# Tuning a minibinder against a RelE/ParE family toxin

The target is a type II toxin-antitoxin system RelE/ParE family toxin from Weeksellaceae.

Target sequence: MVEKIIWTTQAKNELFDILDYWKNRNKSTIYSQKLFQLIQNQINLIILFPEIGRKTNFEDVRVKIIKEYLLFYEVKDSNLYILTIKSSKQNPNKFRIK

Starting binder: NPVDLSGASLPMKLLEEDFAMALKDEHPEEVLRVIAQMLKYGIKTKNPADKKVVKQSVKLYKKFKKKNGKKMDKKGIKVVDKLIKEFKASQ

All structures and binding outcomes here are computed predictions, untested by experiment.

## Trial 1

Problem: The binder's Glu17, in helix 1, only grazes the target's Asn41. In the model, does arginine in its place tighten or loosen the complex?

Solution: It loosens it greatly, leaving no reliable binding pose. The longer, positive side chain may be unwelcome, but there are no contacts to confirm this. The starting design remains the template, the best design so far.

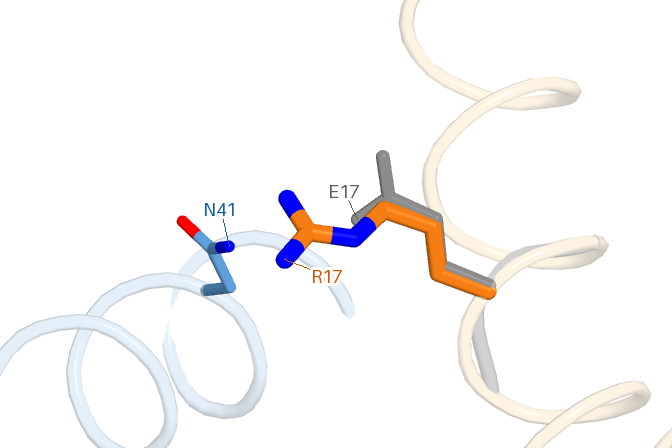
Arginine in place of Glu17, overlaid on the template's pose near target Asn41, with the old side chain gray, the new one orange and target residues blue. The close-ups each come from a single predicted structure, whose polar contacts are dashed; some don't hold up in repeat predictions, and the text doesn't count them.

## Trial 2

Problem: Glutamine in place of Glu17 keeps the shape beside target Asn41 but removes the charge. Should you prioritize it?

Solution: No, predicted binding falls sharply, and again the binder finds no dependable placement. Such a response to a mild mutation suggests a fragile starting interface.

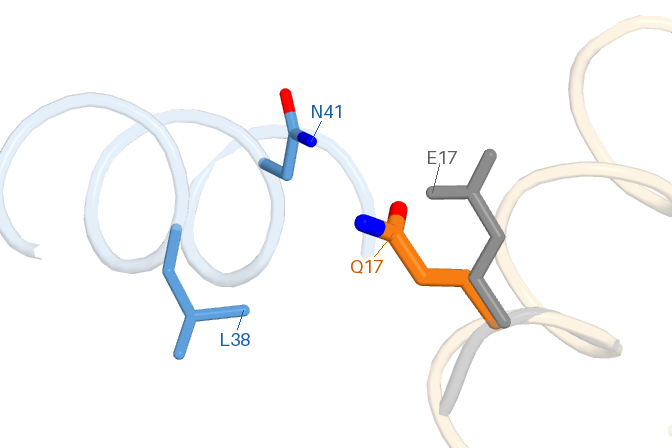
Glutamine in place of Glu17, overlaid on the template's pose near target Leu38 and Asn41.

## Trial 3

Problem: Threonine replaces Glu17, beside target Asn41, and glutamine replaces the binder's Tyr41, which rests against target Phe49 from helix 2. Would binding differ from the template's?

Solution: Yes, it is predicted to be far weaker, with no trustworthy pose. Losing an aromatic partner for Phe49 could hurt, but either mutation may be responsible.

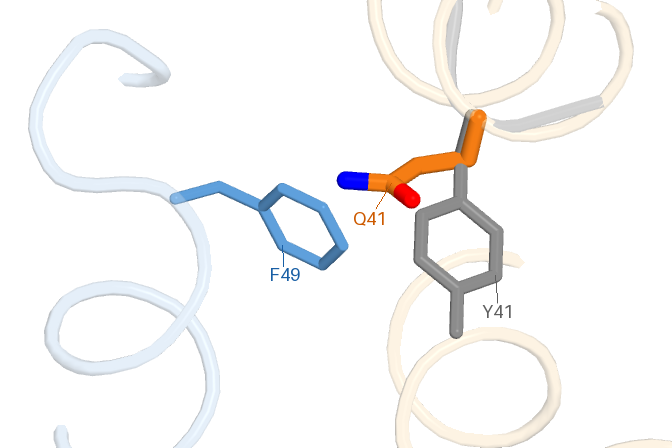
Glutamine in place of binder Tyr41, overlaid on the template's pose near target Phe49.

## Trial 4

Problem: Tyrosine replaces His27, a binder loop residue that brushes target Ile65. Phenylalanine replaces Gln37, which meets target Phe49 and Ile52 from helix 2. Does the modelled complex tighten or loosen?

Solution: It tightens greatly, and this design becomes the template. Tyr27 lies against target Ile65 and hydrogen-bonds to the backbone of target Lys67. Phe37 contacts target Phe49, Ile52 and now Glu51.

Elsewhere, binder Leu14 reaches target Leu45, Glu17 hydrogen-bonds to target Asn41, and binder Arg33 bonds to target Glu51's backbone. The new rings probably cover hydrophobic surface better, though this trial cannot divide the credit.

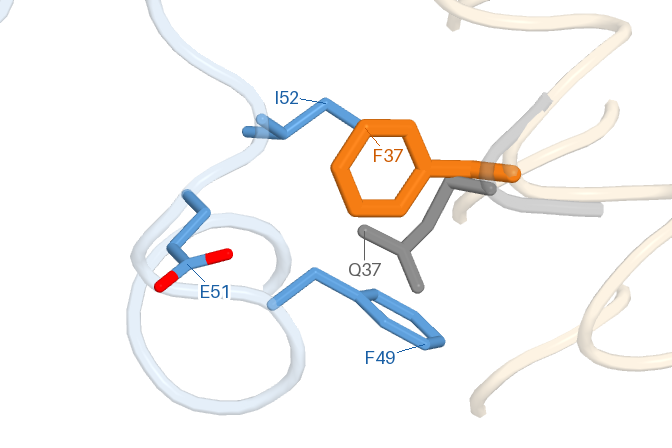
Phenylalanine in place of Gln37, with target Phe49, Glu51 and Ile52.

## Trial 5

Problem: Glu17 now hydrogen-bonds to target Asn41. Is glutamine in its place worth prioritizing on this template?

Solution: Not particularly; predicted binding is about the same, and the template stays. Gln17 keeps the bond, although binder Arg33 loses its bonds to the backbone of target Glu51, Ile52 and Gly53. The mutation that was so costly in trial 2 is now tolerated, perhaps because the surrounding interface is firmer.

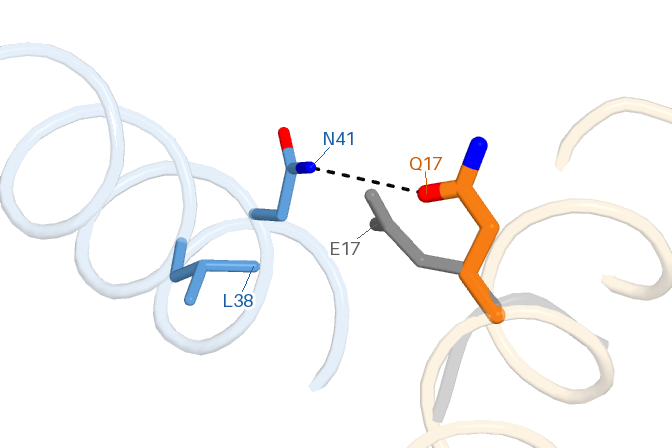
Glutamine in place of Glu17, with target Leu38 and Asn41.

## Trial 6

Problem: The binder's Glu16, in helix 1, makes no lasting contact with the target. Would tyrosine in its place change binding?

Solution: Yes, binding is predicted to be stronger, and Tyr16 joins the template. It makes no lasting target contact either, so the contacts do not explain the gain.

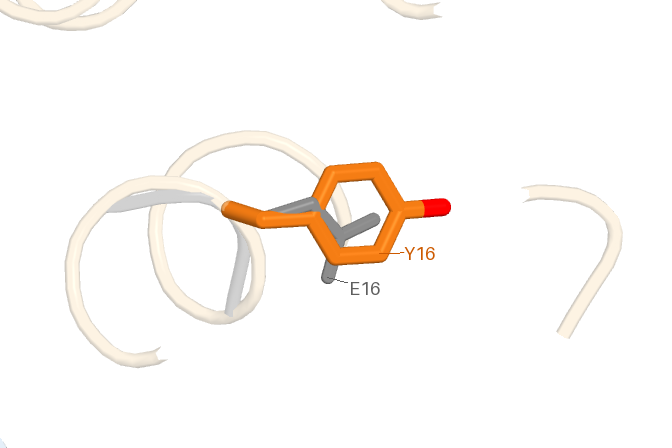
Tyrosine in place of Glu16, with no target residue near enough to draw.

## Trial 7

Problem: The binder's Leu14 nestles against Asn41, Asn44 and Leu45 on a target helix. Does proline in its place tighten or loosen the modelled complex?

Solution: It loosens it greatly, so Leu14 stays. Pro14 only skims target Leu45 and Leu48, and binder Pro11 and Glu30 lose contact with target Leu48 and Ile65, respectively. Proline lacks leucine's reach and a backbone hydrogen-bond donor, so it probably both covers less surface and strains helix 1.

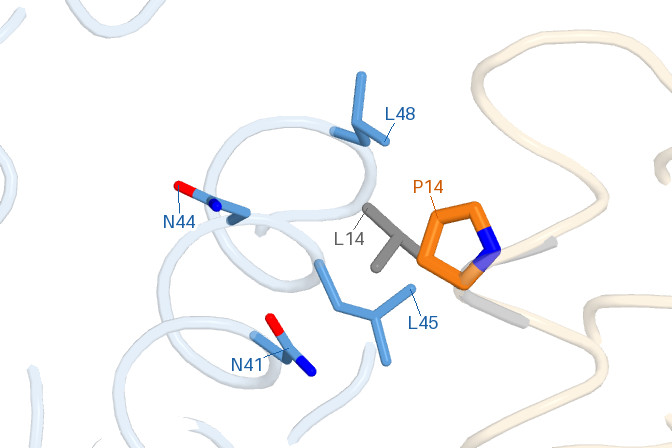
Proline in place of Leu14, with target Asn41, Asn44, Leu45 and Leu48.

## Trial 8

Problem: The binder's Asp18, in helix 1, hydrogen-bonds to target Gln42, touches target Leu45 and forms a salt bridge with target Lys64. Should you prioritize serine in its place?

Solution: Yes, predicted binding rises, and Ser18 enters the template. Serine keeps only a hydrogen bond to Lys64, but neighboring Glu17 now lies against target Leu38 and Asn41 and bonds to target Gln42. A smaller, neutral residue may let the helix settle better while avoiding a charge buried beside Leu45.

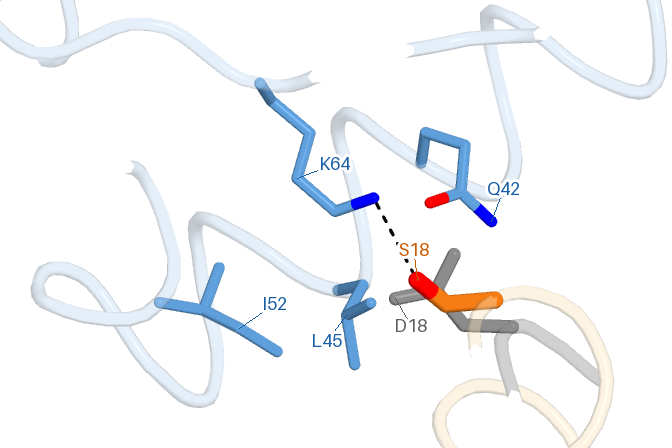
Serine in place of Asp18, with target Gln42, Leu45, Ile52 and Lys64.

## Trial 9

Problem: Ser18 hydrogen-bonds to target Lys64. Would glycine in its place make any difference?

Solution: Yes, predicted binding is weaker, so Ser18 stays. Gly18 loses that bond and merely grazes target Gln42, while binder Arg33 loses its backbone bonds to target Glu51 and Gly53. The missing hydroxyl and glycine's tendency to destabilize helices are both plausible causes.

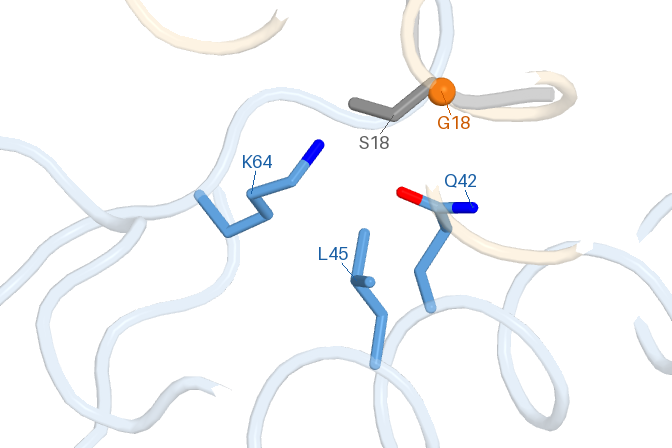
Glycine in place of Ser18, with target Gln42, Leu45 and Lys64.

## Trial 10

Problem: Threonine replaces the binder's Met21, which spans target Leu38, Ile66 and Lys67 from helix 1. Isoleucine replaces Phe37, which meets target Phe49, Glu51 and Ile52. Does the modelled complex tighten or loosen?

Solution: It loosens greatly, and neither mutation is kept. Thr21 only brushes Lys67, while Ile37 retains Phe49 and Ile52 but loses Glu51. Threonine seems too short to do methionine's job, although the loss cannot be assigned to one mutation.

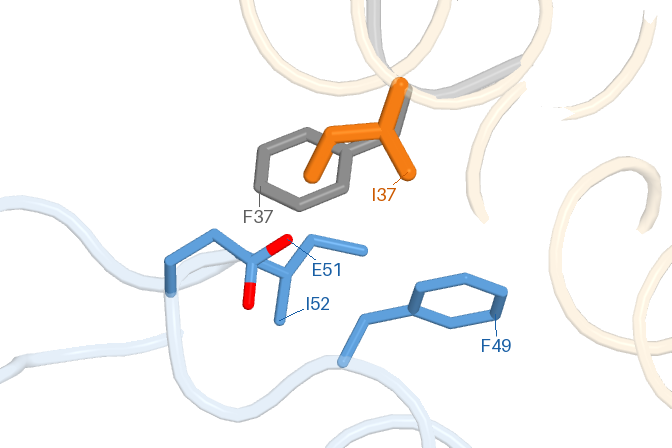
Isoleucine in place of Phe37, with target Phe49, Glu51 and Ile52.

## Trial 11

Problem: Tyr27 rests against target Ile65 and bonds to target Lys67's backbone. Does aspartate in its place deserve priority?

Solution: Not especially; predicted binding is essentially unchanged, and Tyr27 stays. Asp27 gives up those contacts, but both it and binder Glu30 form salt bridges with target Arg54. Charge pairing apparently makes up for the ring.

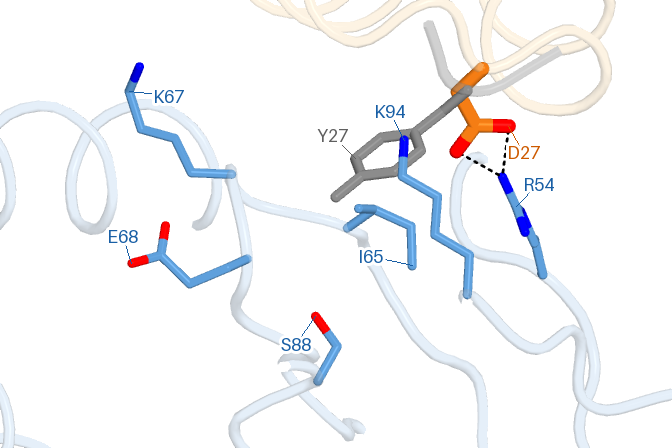
Aspartate in place of Tyr27, with target residues including Arg54, Ile65 and Lys67.

## Trial 12

Problem: Glutamate replaces the binder's Leu15, which contacts target Leu45 and Phe49 from helix 1. Lysine replaces Arg33 in helix 2, which lies along target Ile52, Gly53 and Arg54, near target Arg62, and bonds to the target backbone from Glu51 to Gly53. Would binding change?

Solution: Yes, it is predicted to be far weaker, with no reliable pose, so the template stands. Glutamate would bring charge to a hydrophobic patch, and lysine offers fewer hydrogen-bond donors than arginine. Either could be the cause.

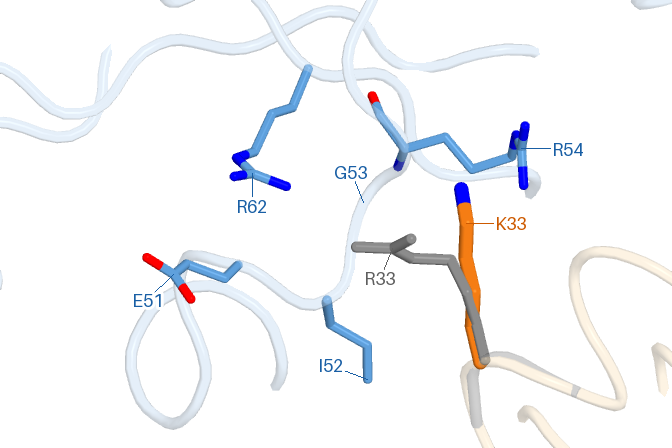
Lysine in place of Arg33, overlaid on the template's pose near target Glu51, Ile52, Gly53, Arg54 and Arg62.

## Trial 13

Problem: Glu17 lies against target Leu38 and Asn41 and hydrogen-bonds to target Asn41 and Gln42. Does valine in its place tighten or loosen the modelled complex?

Solution: It loosens it, so Glu17 stays. Val17 makes only glancing contact with Leu38 and Gln42. Since glutamine was tolerated in trial 5, reach and hydrogen bonding probably matter more than charge once the interface is firm.

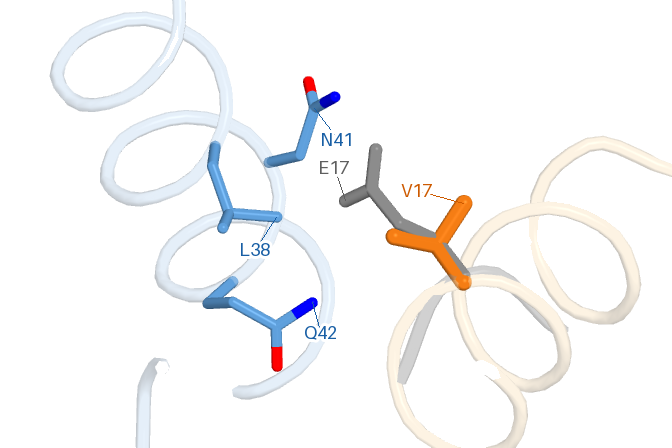
Valine in place of Glu17, with target Leu38, Asn41 and Gln42.

## Trial 14

Problem: Threonine replaces Leu14, which contacts target Asn41, Asn44 and Leu45. Asparagine replaces Glu17, the partner of target Leu38, Asn41 and Gln42. Should you prioritize this pair?

Solution: No, predicted binding falls sharply. Thr14 touches target Leu45 and Leu48 but leaves both asparagines, and Asn17 holds no lasting contact. Binder Met21 also trades target Ile66 for Gln42. Both replacements may be too short, though their effects cannot be separated.

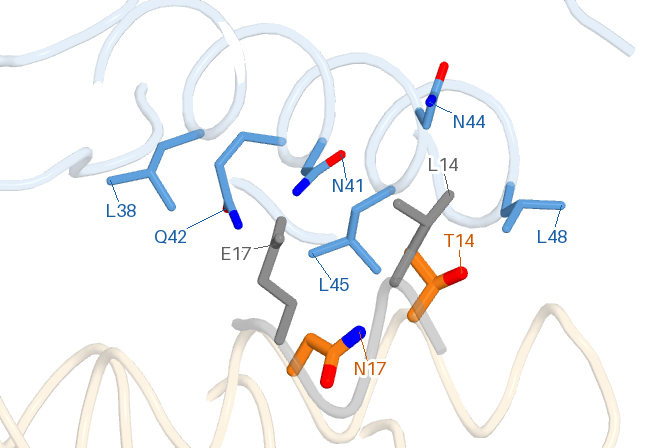
Threonine in place of Leu14 and asparagine in place of Glu17, with target Leu38, Asn41, Gln42, Asn44, Leu45 and Leu48.

## Trial 15

Problem: The binder's Pro11, early in helix 1, touches target Leu48 and Phe49. Would alanine in its place alter binding?

Solution: No, the prediction is essentially the same, and Pro11 stays. Ala11 keeps Phe49 and loses Leu48, suggesting that the latter contact contributes little.

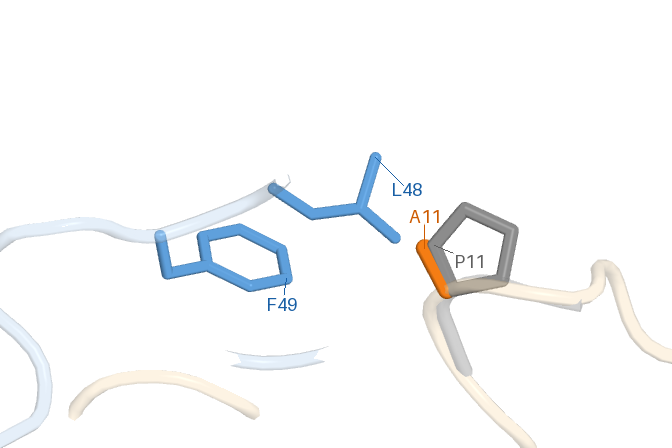
Alanine in place of Pro11, with target Leu48 and Phe49.

## Trial 16

Problem: The binder's Glu29, in helix 2, forms a salt bridge with target Arg54. Does lysine in its place tighten or loosen the complex?

Solution: Neither; the modelled complex holds about as well, and Glu29 stays. Lys29 lies against Arg54 despite their like charges, and binder Met21 gains contact with target Gln42. Surrounding water may soften both attraction and repulsion here.

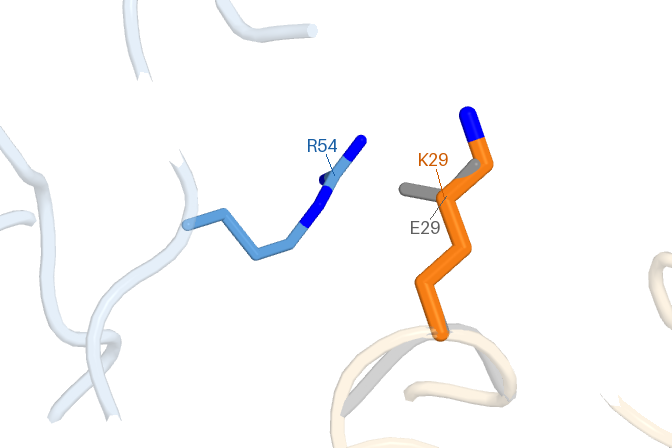
Lysine in place of Glu29, with target Arg54.

## Trial 17

Problem: Phe37 contacts target Phe49, Glu51 and Ile52. Should asparagine in its place be a priority?

Solution: No, predicted binding falls, so Phe37 stays. Asn37 reaches only Ile52, and binder Arg33 loses its backbone bonds to target Glu51 and Gly53. Those bonds also vanished without cost in trial 5, so uncovering Phe49 is the likelier cause.

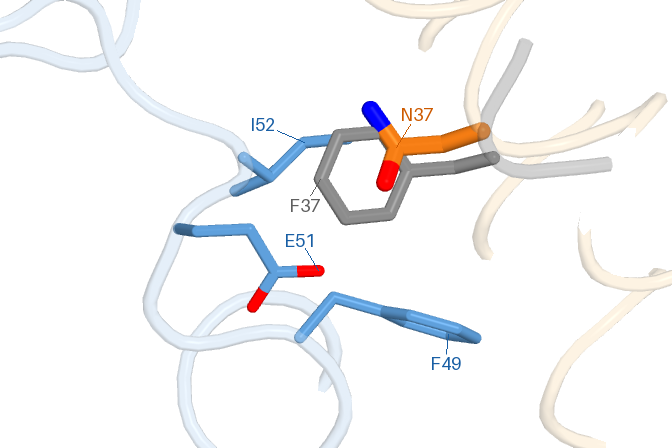
Asparagine in place of Phe37, with target Phe49, Glu51 and Ile52.

## Trial 18

Problem: Histidine replaces Gly7, a binder loop residue with no lasting target contact. Another histidine replaces Phe37, beside target Phe49, Glu51 and Ile52. Would binding differ?

Solution: No, predicted binding is about the same, and the template stands. His7 stays clear of the target. His37 keeps Phe49 and Ile52 but loses Glu51, and Arg33 sheds the same bonds as in trial 17. A flat ring may be enough to cover Phe49, although an effect of His7 cannot be excluded.

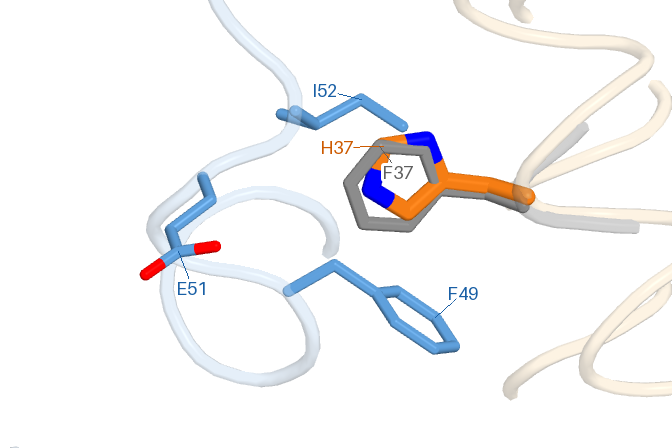
Histidine in place of Phe37, with target Phe49, Glu51 and Ile52.

## The resulting design

The best design carries Tyr16, Ser18, Tyr27 and Phe37. It is predicted to bind far better than the starting binder, with a confidently modelled interface.

Final sequence: NPVDLSGASLPMKLLYESFAMALKDEYPEEVLRVIAFMLKYGIKTKNPADKKVVKQSVKLYKKFKKKNGKKMDKKGIKVVDKLIKEFKASQ

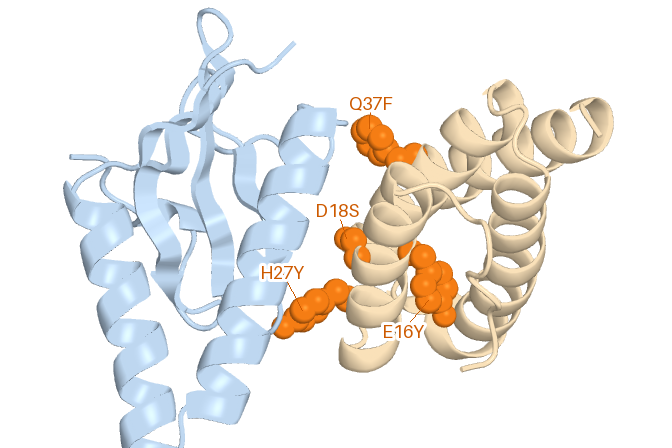
The final complex, with the target pale blue, the binder pale orange and side chains that differ from the start as orange spheres.

## What this target wants

The predictions favor hydrophobic cover for the target's Leu45, Phe49 and Ile52, supplied by binder Leu14, Leu15, Tyr41 and a ring at position 37. Binder Met21 spans target Leu38, Ile66 and Lys67, and binder Arg33 follows the backbone of the target's Glu51 to Gly53 loop. Leu15, Met21, Arg33 and Tyr41 were changed only alongside other residues, so their individual importance is uncertain.

On the polar side, the predictions favor glutamate at binder position 17, reaching target Asn41 and Gln42, with glutamine tolerated only on an improved template. Position 18 suits a small, neutral partner for target Lys64, such as serine. Tyr16 is favored for reasons the contacts do not reveal, while positions 11, 27 and 29 accepted their replacements with little change.

The models argue against proline at binder position 14, arginine or short side chains at 17, glycine at 18 and asparagine at 37. They also caution against prizing every salt bridge: removing the one at position 29 made little difference, and replacing Asp18 with serine improved predicted binding.